The target is a bacterial SprT-like domain-containing protein.

Target sequence: MIYLQINGQIKNKKYIYGYLENLSRSLNIHRLRSKAIIVRFSKELDDGNQGNCWGDRKEGYITINIAKTCEGEPYSTAEMMQTLAHEMVHAKQYLRGELDGYSGSWKGRKPRNYQYHNQPWEKEAYAREEYLFGTCW

Starting nanobody, numbered sequentially along the chain: QVQLQESGGGLVQAGGSLRLSCAASAAFSDIRFIGWYRQAPGKERAAAAAAATGRIVEAADSVKGRFTISRDNAKNTVYLQMNSLKPEDTAVYYCAARLKSPKAKRYWGQGTQVTVSS

Predicted complex (target, then binder):
């Protein structure tokens, strides 16, 4: 089983570990036993985003950050779990070498200047997040 | 920028059912529905059923098993099916959504009143 770790204060942590295991199985990354995904819950993120995903294949671990508030207003558990499904798609993209954090290449193709909504990695993550959330939580 | 419109509220006897609808503006493909919230008299707005895919993820024990979320993608509409209604379910019901964007804020509808008589 891929190593999963949750950091930060969050209720229902036991259920979130189960969710991460289900997501890892659905994304077919659960057998990467030398790899780790570290999920951190914080009041706000440095980039102001709902979530982010950092790391690359060579480091052996991926860091996911999930914001607990939007301009002081708490996100619901469902909102945070849907964001977490989105970021887990990015973790899969990094761990399988589909997205390269250094070169910016996508599936071996050289980097291109994409507008956000046209980024292939974001299109996949948005396309899959609802299904993953609904089937894994 | 995002307009949400709830409908389907009204007066219903205890034990009855209602189905609420939430429709968004024409730019629906850019929107992530979050779920349904309610605000009872004298209370803060709280999640009634927070799920985008027909599963209830965050709900008070008092609604567990009675409320179901569904979605009609062709109509860009999310529904809240409320069964076995009780007077304590009386509230203004809101749907919530955000843009599919890293820094999206949450948008609220104007709400629809649900009143359950004993």
């Amino acid at each position: 089983m891929i190593y999963l770790q949750i950091n930060g204060q969050i209720k229902n942590k036991k259920y979130i570990y189960g969710y991460l295991e289900n997501l890892s199985r659905s994304l077919n990354i659960h057998r990467l036993r030398s790899k780790a995904i570290i999920v951190r819950f914080s009041k706000e993120l440095d980039d102001g985003n709902q979530g982010n995903c950092w790391g690359d294949r060579k480091e052996g671990y991926i860091t996911i950050n999930i914001a607990k508030t939007c301009e002081g207003e708490p996100y619901s558990t469902a909102e945070m779990m849907q964001t977490l499904a989105h970021e887990m798609v990015h973790a899969k993209q990094y761990l399988r070498g589909e997205l390269d954090g250094y070169s910016g290449s996508w599936k071996g193709r050289k980097p291109r200047n994409y507008q956000y909504h046209n980024q292939p990695w974001e299109k996949e993550a948005y396309a899959r997040e609802e299904y993953l959330f609904g089937t894994c939580w | 920028q995002v307009q949400l419109q709830e409908s389907g509220g009204g007066l219903v006897q205890a034990g009855g059912s209602l189905r609420l609808s939430c429709a968004a503006s024409a730019a629906f493909s850019d929107i992530r529905f979050i779920g349904w919230y309610r605000q009872a008299p004298g209370k803060e707005r709280a999640a009634a059923a927070a799920a985008a895919t027909g599963r209830i993820v965050e709900a008070a024990d008092s609604v567990k098993g009675r409320f179901t979320i569904s979605r009609d993608n062709a109509k860009n509409t999310v529904y809240l099916q409320m069964n076995s209604l009780k007077p304590e379910d009386t509230a203004v019901y809101y749907c919530a959504a955000r843009l599919k964007s890293p820094k999206a804020k949450r948008y609220w509808g104007q709400g629809t009143q649900v009143t359950v008589s004993s």

Every structure and binding outcome described here was computed, not measured.

## Variant 1: charges in the CDRs

R32N+R55K+R106Y was predicted to weaken binding, and the starting design remained the incumbent. R32 in CDR1 had formed a salt bridge with target E129, R55 in CDR2 had hydrogen-bonded to the backbone of target G134, and R106 in CDR3 had paired with target E73 and E79. The variant could not be placed reliably on the target. Removing positive charge opposite these glutamates may have hurt, but no single change could be blamed.

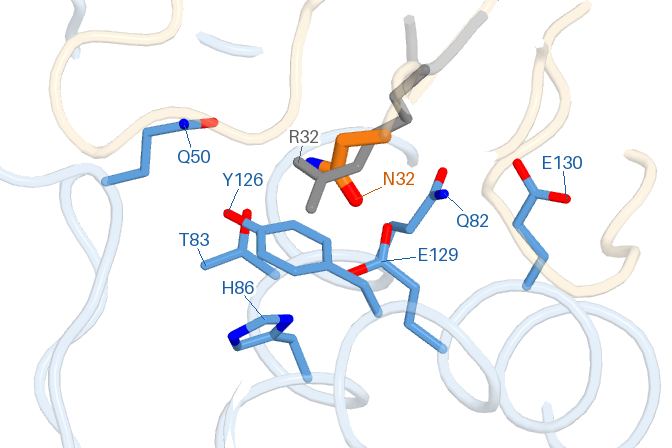
R32N overlaid on the earlier pose near target Y126 and E129, with the old side chain gray, the new one orange and target residues blue. Only one of the repeated predictions is pictured each time, with dashes for its possible hydrogen bonds; some don't hold up in repeat predictions, and the text doesn't count them.

## Variant 2: positions 52 and 106

A52V+R106Y left predicted binding about the same and was not kept. In CDR2, valine packed against target Q82, which alanine had only grazed. Y106 gave up arginine's salt bridges but rested on target C70 and E73 and hydrogen-bonded to E79, with a backbone bond to E71. Tyrosine was evidently tolerable in this pairing, which cast suspicion on the other changes in variant 1.

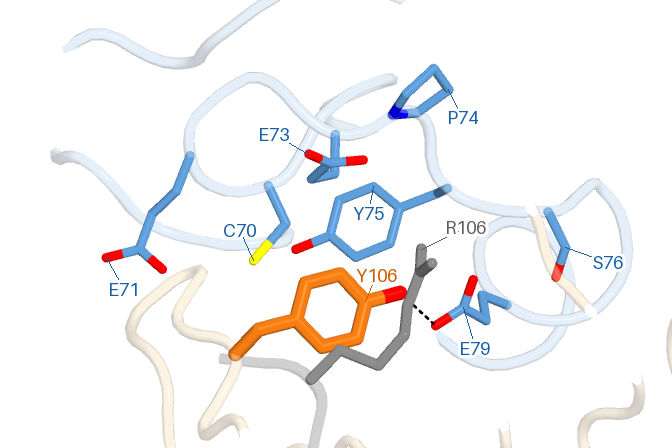
R106Y with target C70, E71, E73 and E79.

## Variant 3: serine in CDR2

R55S was predicted to strengthen binding and became the incumbent. Serine made no lasting contact to replace arginine's hydrogen bond to target G134, but its neighbors adjusted. The binder's T53 backbone bonded to target E130, and its E58 reached the backbone of target A78. Meanwhile, binder V57 left that alanine, and framework R71 lost its salt bridge to target E130. The smaller side chain may have let CDR2 settle more comfortably.

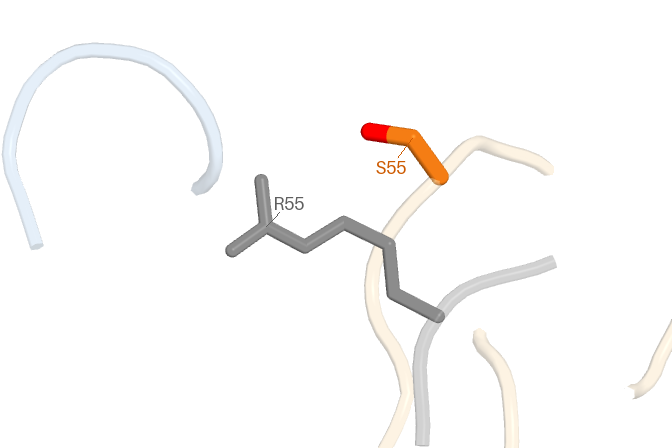
R55S, with the old binder overlaid on the new pose and no target residue near enough to draw.

## Variant 4: proline and aromatic rings

With R32P+T53Y+K100F, predicted binding weakened sharply. R32 had paired with target E129, T53 had hydrogen-bonded to target E130, and K100 in CDR3 had lain against target Y126. No dependable pose emerged afterward. Stripping positive charges and adding bulky rings probably suited this acidic patch poorly.

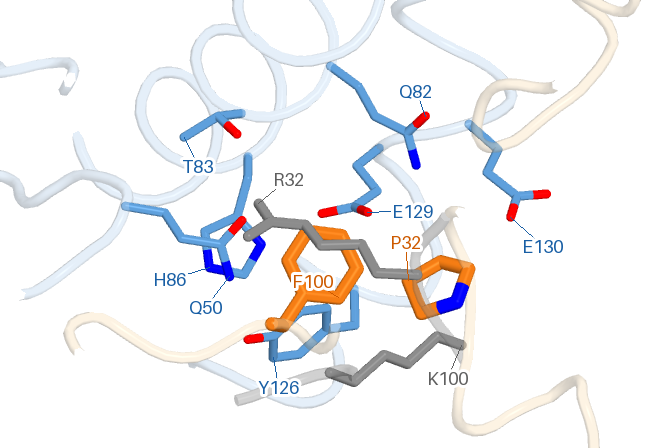
R32P and K100F overlaid on the earlier pose near target Y126, E129 and E130.

## Variant 5: positions 32, 56 and 103

R32P+I56F+K103D was also predicted to weaken binding greatly. Besides removing R32, it enlarged I56, a CDR2 residue resting on target F133 and G134. It also reversed the charge of K103 in CDR3, which had bonded to the backbone of target D47. Aspartate cannot donate that bond as lysine does, though without a trustworthy pose the cause stayed uncertain.

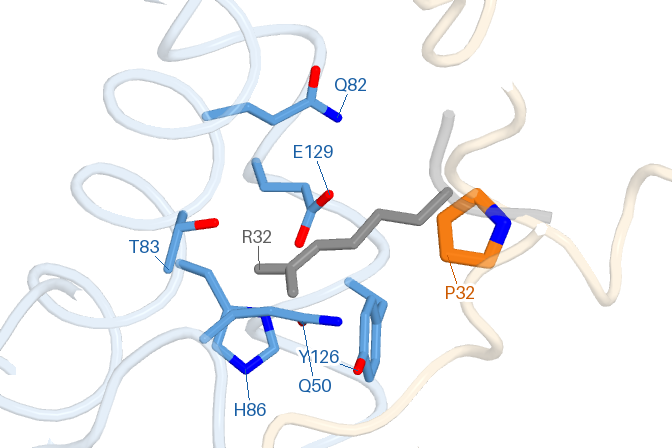
R32P with target Q50, Y126 and E129.

## Variant 6: hydrophobic side chains

A large predicted weakening of binding followed R32I+K105M. R32 had formed a salt bridge with target E129, and K105 in CDR3 with target E71. Isoleucine and methionine can offer packing, but neither can balance a carboxylate's charge. That may explain why the variant found no convincing position on the target.

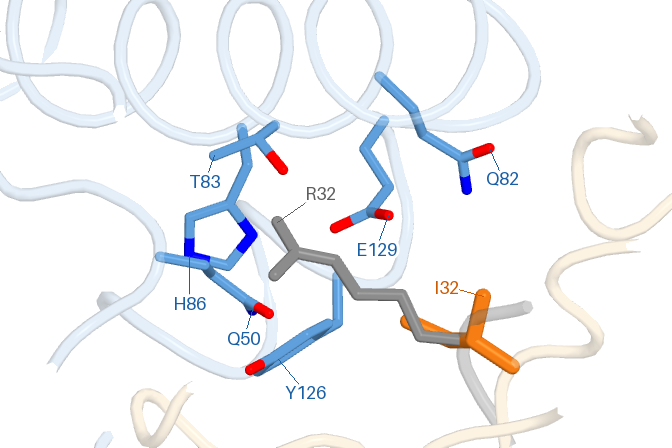
R32I with target T83, Y126 and E129.

## Variant 7: positions 33 and 103

F33W+K103T was predicted to weaken binding severely. F33 in CDR1 had packed against the target helix at A78 and E79, where tryptophan may have been too large. Threonine at binder position 103 was probably too short to reach target D47 as lysine had. The modelled complex was too uncertain to test either idea.

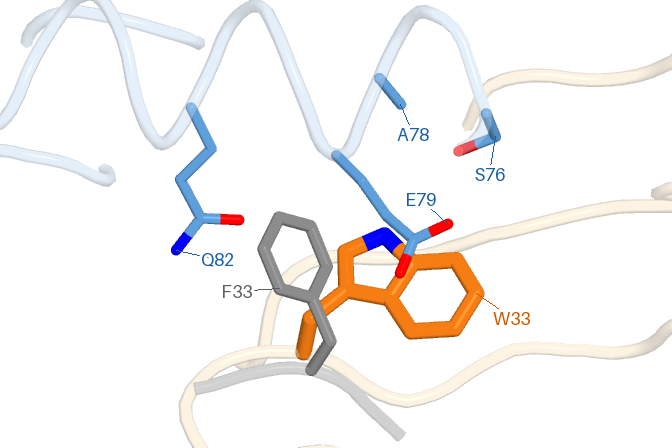
F33W with target A78, E79 and Q82.

## Variant 8: positions 54, 102 and 106

Predicted binding became much weaker with G54V+P102L+R106F, and no reliable pose was found. G54 in CDR2 had only brushed target E130, while R106 had packed on target C70. In CDR3, P102 had rested on target Y116 and shared a backbone hydrogen bond with target Q50. Glycine permits unusual backbone angles and proline restricts them, so replacing both could have reshaped the loops.

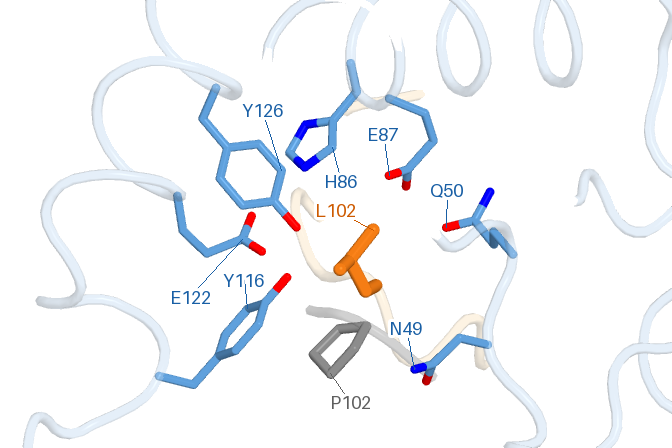
P102L with target N49, Q50 and Y116.

## Variant 9: arginine in CDR3

P102R alone was predicted to weaken binding. Arginine preserved the backbone bond to target Q50 and the packing on Y116, and also touched target N49. Farther away, the binder's T53 lost its backbone bond to target E130. The local contacts did not explain the decline, but proline may have helped hold CDR3 in shape.

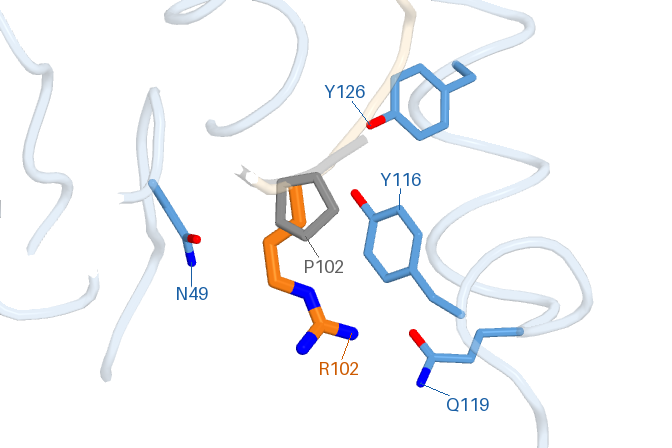
P102R with target N49, Y116 and Y126.

## Variant 10: positions 52, 98 and 101

A52T+R98I+S101D was predicted to strengthen binding greatly, and all three changes entered the incumbent. T52 packed against target Q82, which alanine had scarcely reached. In CDR3, I98 stayed against target Y75 but gave up arginine's salt bridge to target E79. D101 kept serine's backbone bonds to target Q50 and Y126.

A compact hydrophobic residue may have suited the tyrosine ring better than a long, charged one. The contacts offered no clear reason for so large a gain, however, and none of these changes was tested alone.

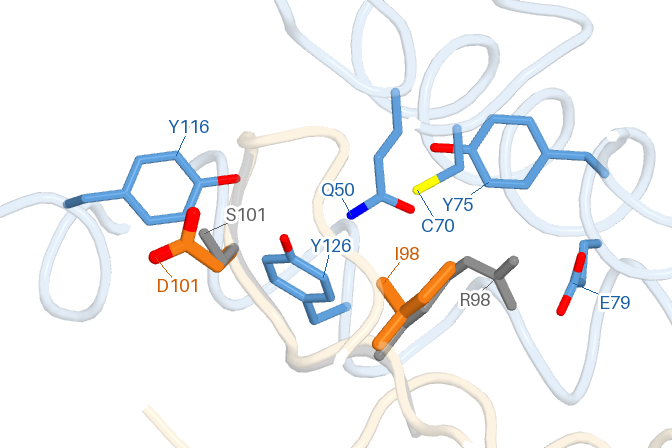
R98I and S101D with target Q50, Y75, E79 and Y126.

## Variant 11: glycine in CDR2

I56G made no appreciable difference to predicted binding, so the incumbent stood. By this stage I56 had no persistent contact with the target, and glycine merely skimmed target F133. The isoleucine side chain appeared dispensable.

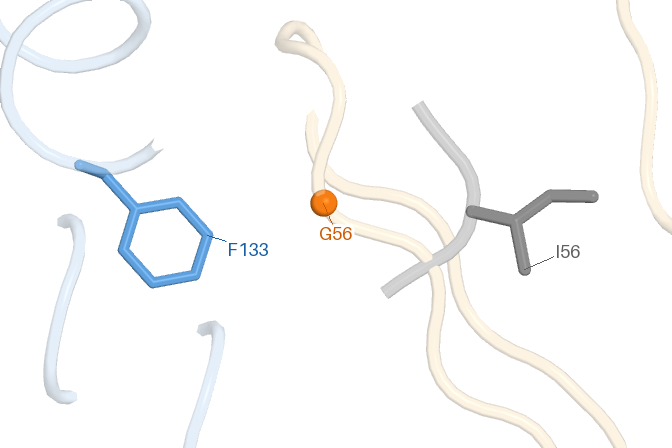
I56G near target F133, with the old binder overlaid on the new pose.

## Variant 12: proline in CDR3

Binding was predicted to weaken with A104P. Alanine had packed on target Q50 and C70 and shared a backbone hydrogen bond with target G48. Proline kept the packing and added target N49, but the bond disappeared, probably because proline has no backbone NH to donate. Binder K103 also lost its backbone bond to target Q50, and binder R32 lost some packing. Backbone pairing seemed to matter more here than extra contact area.

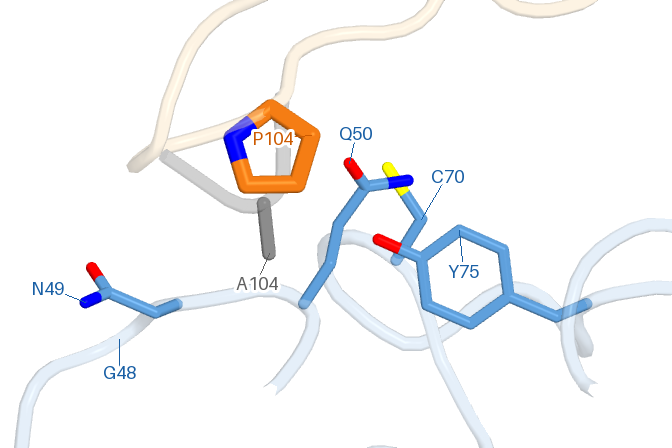
A104P with target G48, N49, Q50 and C70.

## Variant 13: positions 52, 58 and 98

T52L+E58I+I98E was predicted to weaken binding. L52 kept contact with target Q82 and extended to F133. In CDR2, I58 packed on target A78 but forfeited glutamate's hydrogen bonds to target S76 and the T77 backbone. A carboxylate suits such a site at the start of a helix, where backbone NH groups lack partners. E98, in turn, traded packing on target Y75 for a negative charge close to target E79. Either the lost bonds or the repulsion could have outweighed the new packing.

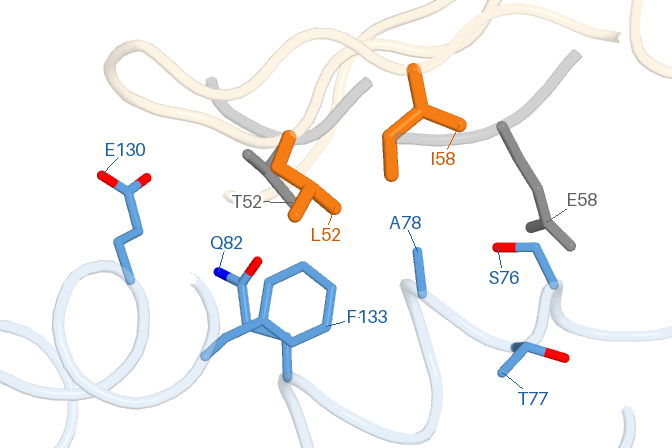
T52L and E58I with target S76, T77, A78, Q82 and F133.

## Variant 14: positions 32, 101 and 102

R32N+D101V+P102N weakened predicted binding by a wide margin. R32 had bonded to target Q50, packed on T83 and Y126, and paired with E129, whereas asparagine only grazed target Q82 and E129. V101 lost aspartate's backbone bonds to target Q50 and Y126, and N102 kept none of proline's contacts. Both CDR1 and this part of CDR3 had largely let go, suggesting that side-chain changes can disturb even bonds made by the backbone.

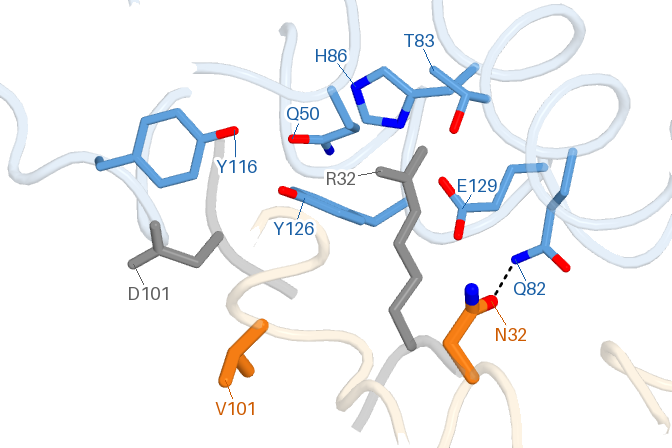
R32N and D101V with target Q50, Y126 and E129.

## Variant 15: larger side chains

For R32W+T52I+L99Y, the prediction was a steep weakening of binding. Tryptophan could not reproduce R32's salt bridge to target E129. The other changes added bulk where T52 had met target Q82 and where L99, in CDR3, had lightly touched target Q50. No credible pose remained, so lost charge could not be distinguished from crowding.

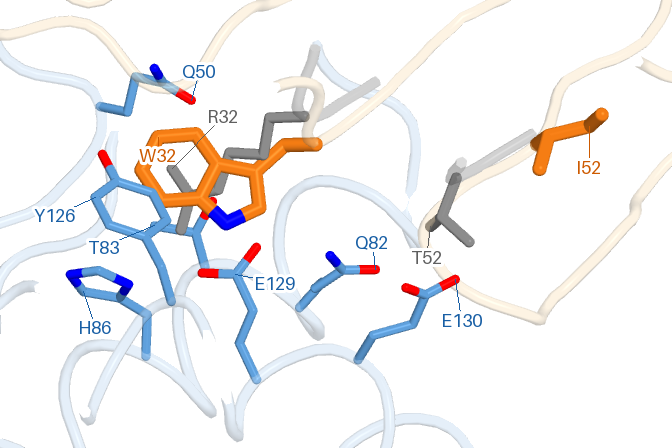
R32W and T52I overlaid on the earlier pose near target Q82, Y126 and E129.

## Variant 16: arginine in CDR2

T53R was predicted to weaken binding. Threonine had hydrogen-bonded to target E130, and although arginine might seem a natural partner for a glutamate, it made no stable target contact. The binder's R32 also lost its packing on target E129. The site apparently called for a short hydrogen-bond donor, and opposite charge alone was not enough.

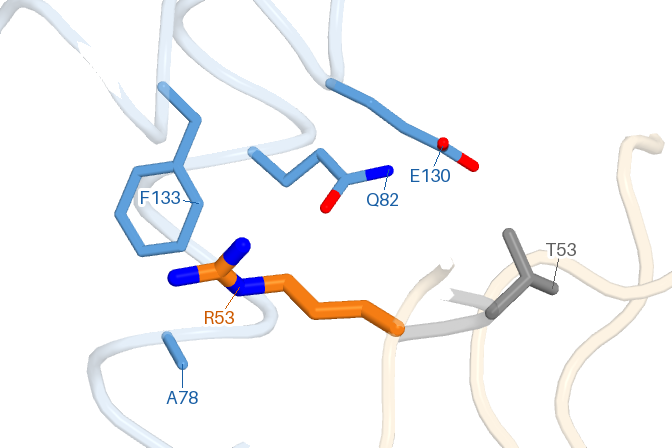
T53R with target Q82, E130 and F133.

## Variant 17: positions 53 and 56

T53S+I56G was predicted to strengthen binding and became the incumbent. S53 kept the hydrogen bond to target E130 and added one to Q82, while G56 just brushed target A78 and F133. The binder's G54 backbone also bonded to target Q82, its T52 packed on target E79, and its F33 reached target Y75. Losses included binder R106's salt bridge to target E79 and binder W108's packing on target E73.

Since I56G alone had been neutral, serine was the likelier contributor, though the two may have acted together. Shedding threonine's methyl group perhaps let CDR2 fit more closely against the target.

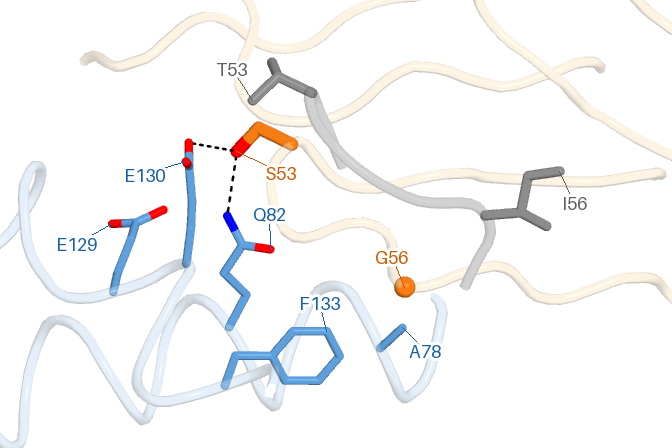
T53S and I56G with target A78, Q82, E130 and F133.

## Variant 18: positions 58, 102 and 105

E58R+P102R+K105P was predicted to weaken binding drastically. It reversed the charge of E58, which had bonded to target S76 and the backbone of T77 and A78. It also removed K105's salt bridge to target E71 and repeated P102R, already unfavorable alone. Each was a plausible liability, but the pose was too uncertain to separate them.

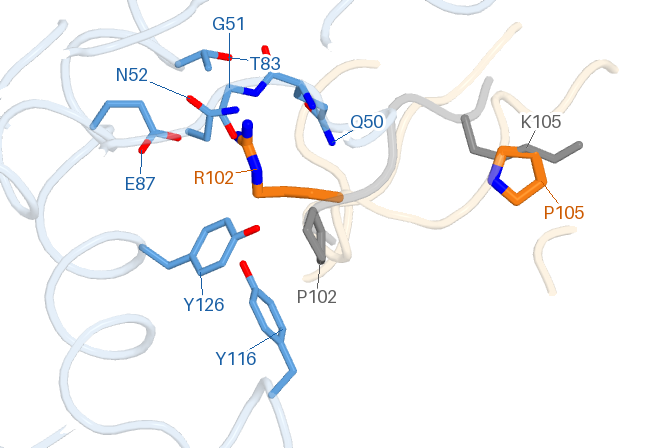
P102R and K105P overlaid on the earlier pose near target Q50, Y116 and Y126.

## What the target wants

The best design overall was variant 17, carrying A52T+T53S+R55S+I56G+R98I+S101D. Its interface was modelled with confidence, and it was predicted to bind much more strongly than the starting nanobody.

Final sequence: QVQLQESGGGLVQAGGSLRLSCAASAAFSDIRFIGWYRQAPGKERAAAAAATSGSGVEAADSVKGRFTISRDNAKNTVYLQMNSLKPEDTAVYYCAAILKDPKAKRYWGQGTQVTVSS

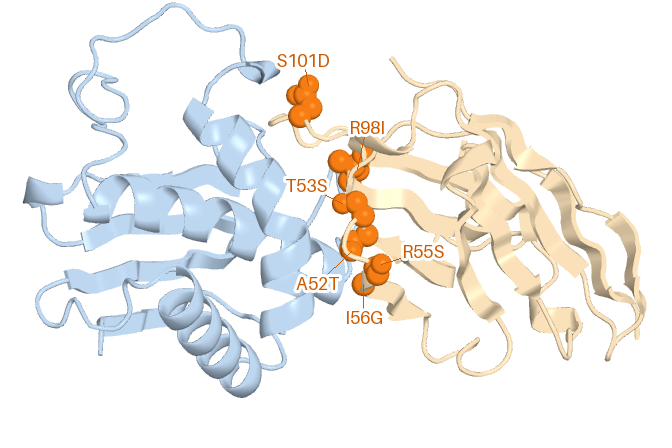
The whole final complex, with the target pale blue, the binder pale orange and side chains that differ from the start as orange spheres.

In CDR1, the predictions favor keeping R32, which reaches target Q50, Y126 and E129. Every variant that replaced it fared worse, although always with other changes present. Beside it, F33 supplies aromatic packing against target Y75, E79 and Q82.

In CDR2, they favor small polar residues, with T52, S53 and the G54 backbone bonding to target Q82 and S53 also reaching target E130. Serine is preferred to arginine at binder position 55, and position 56 needs no side chain. E58 provides a carboxylate for the start of the target helix at T77 and A78.

In CDR3, they favor a loop whose backbone can pair with target G48, Q50 and Y126, as in the design with D101, P102 and A104. Hydrophobic I98 sits against target C70 and Y75, while binder K100 and K105 pair with target E130 and E71, and binder K103 bonds to the backbone of target D47. Position 106 appears more forgiving, having accepted tyrosine in one combination.

The predictions argue against arginine at binder position 53 or 102, proline at 104 and, less certainly, a negative charge at 98. Despite the target's many glutamates, they favor positive charge only where it can reach a partner without disturbing the fit of the loops.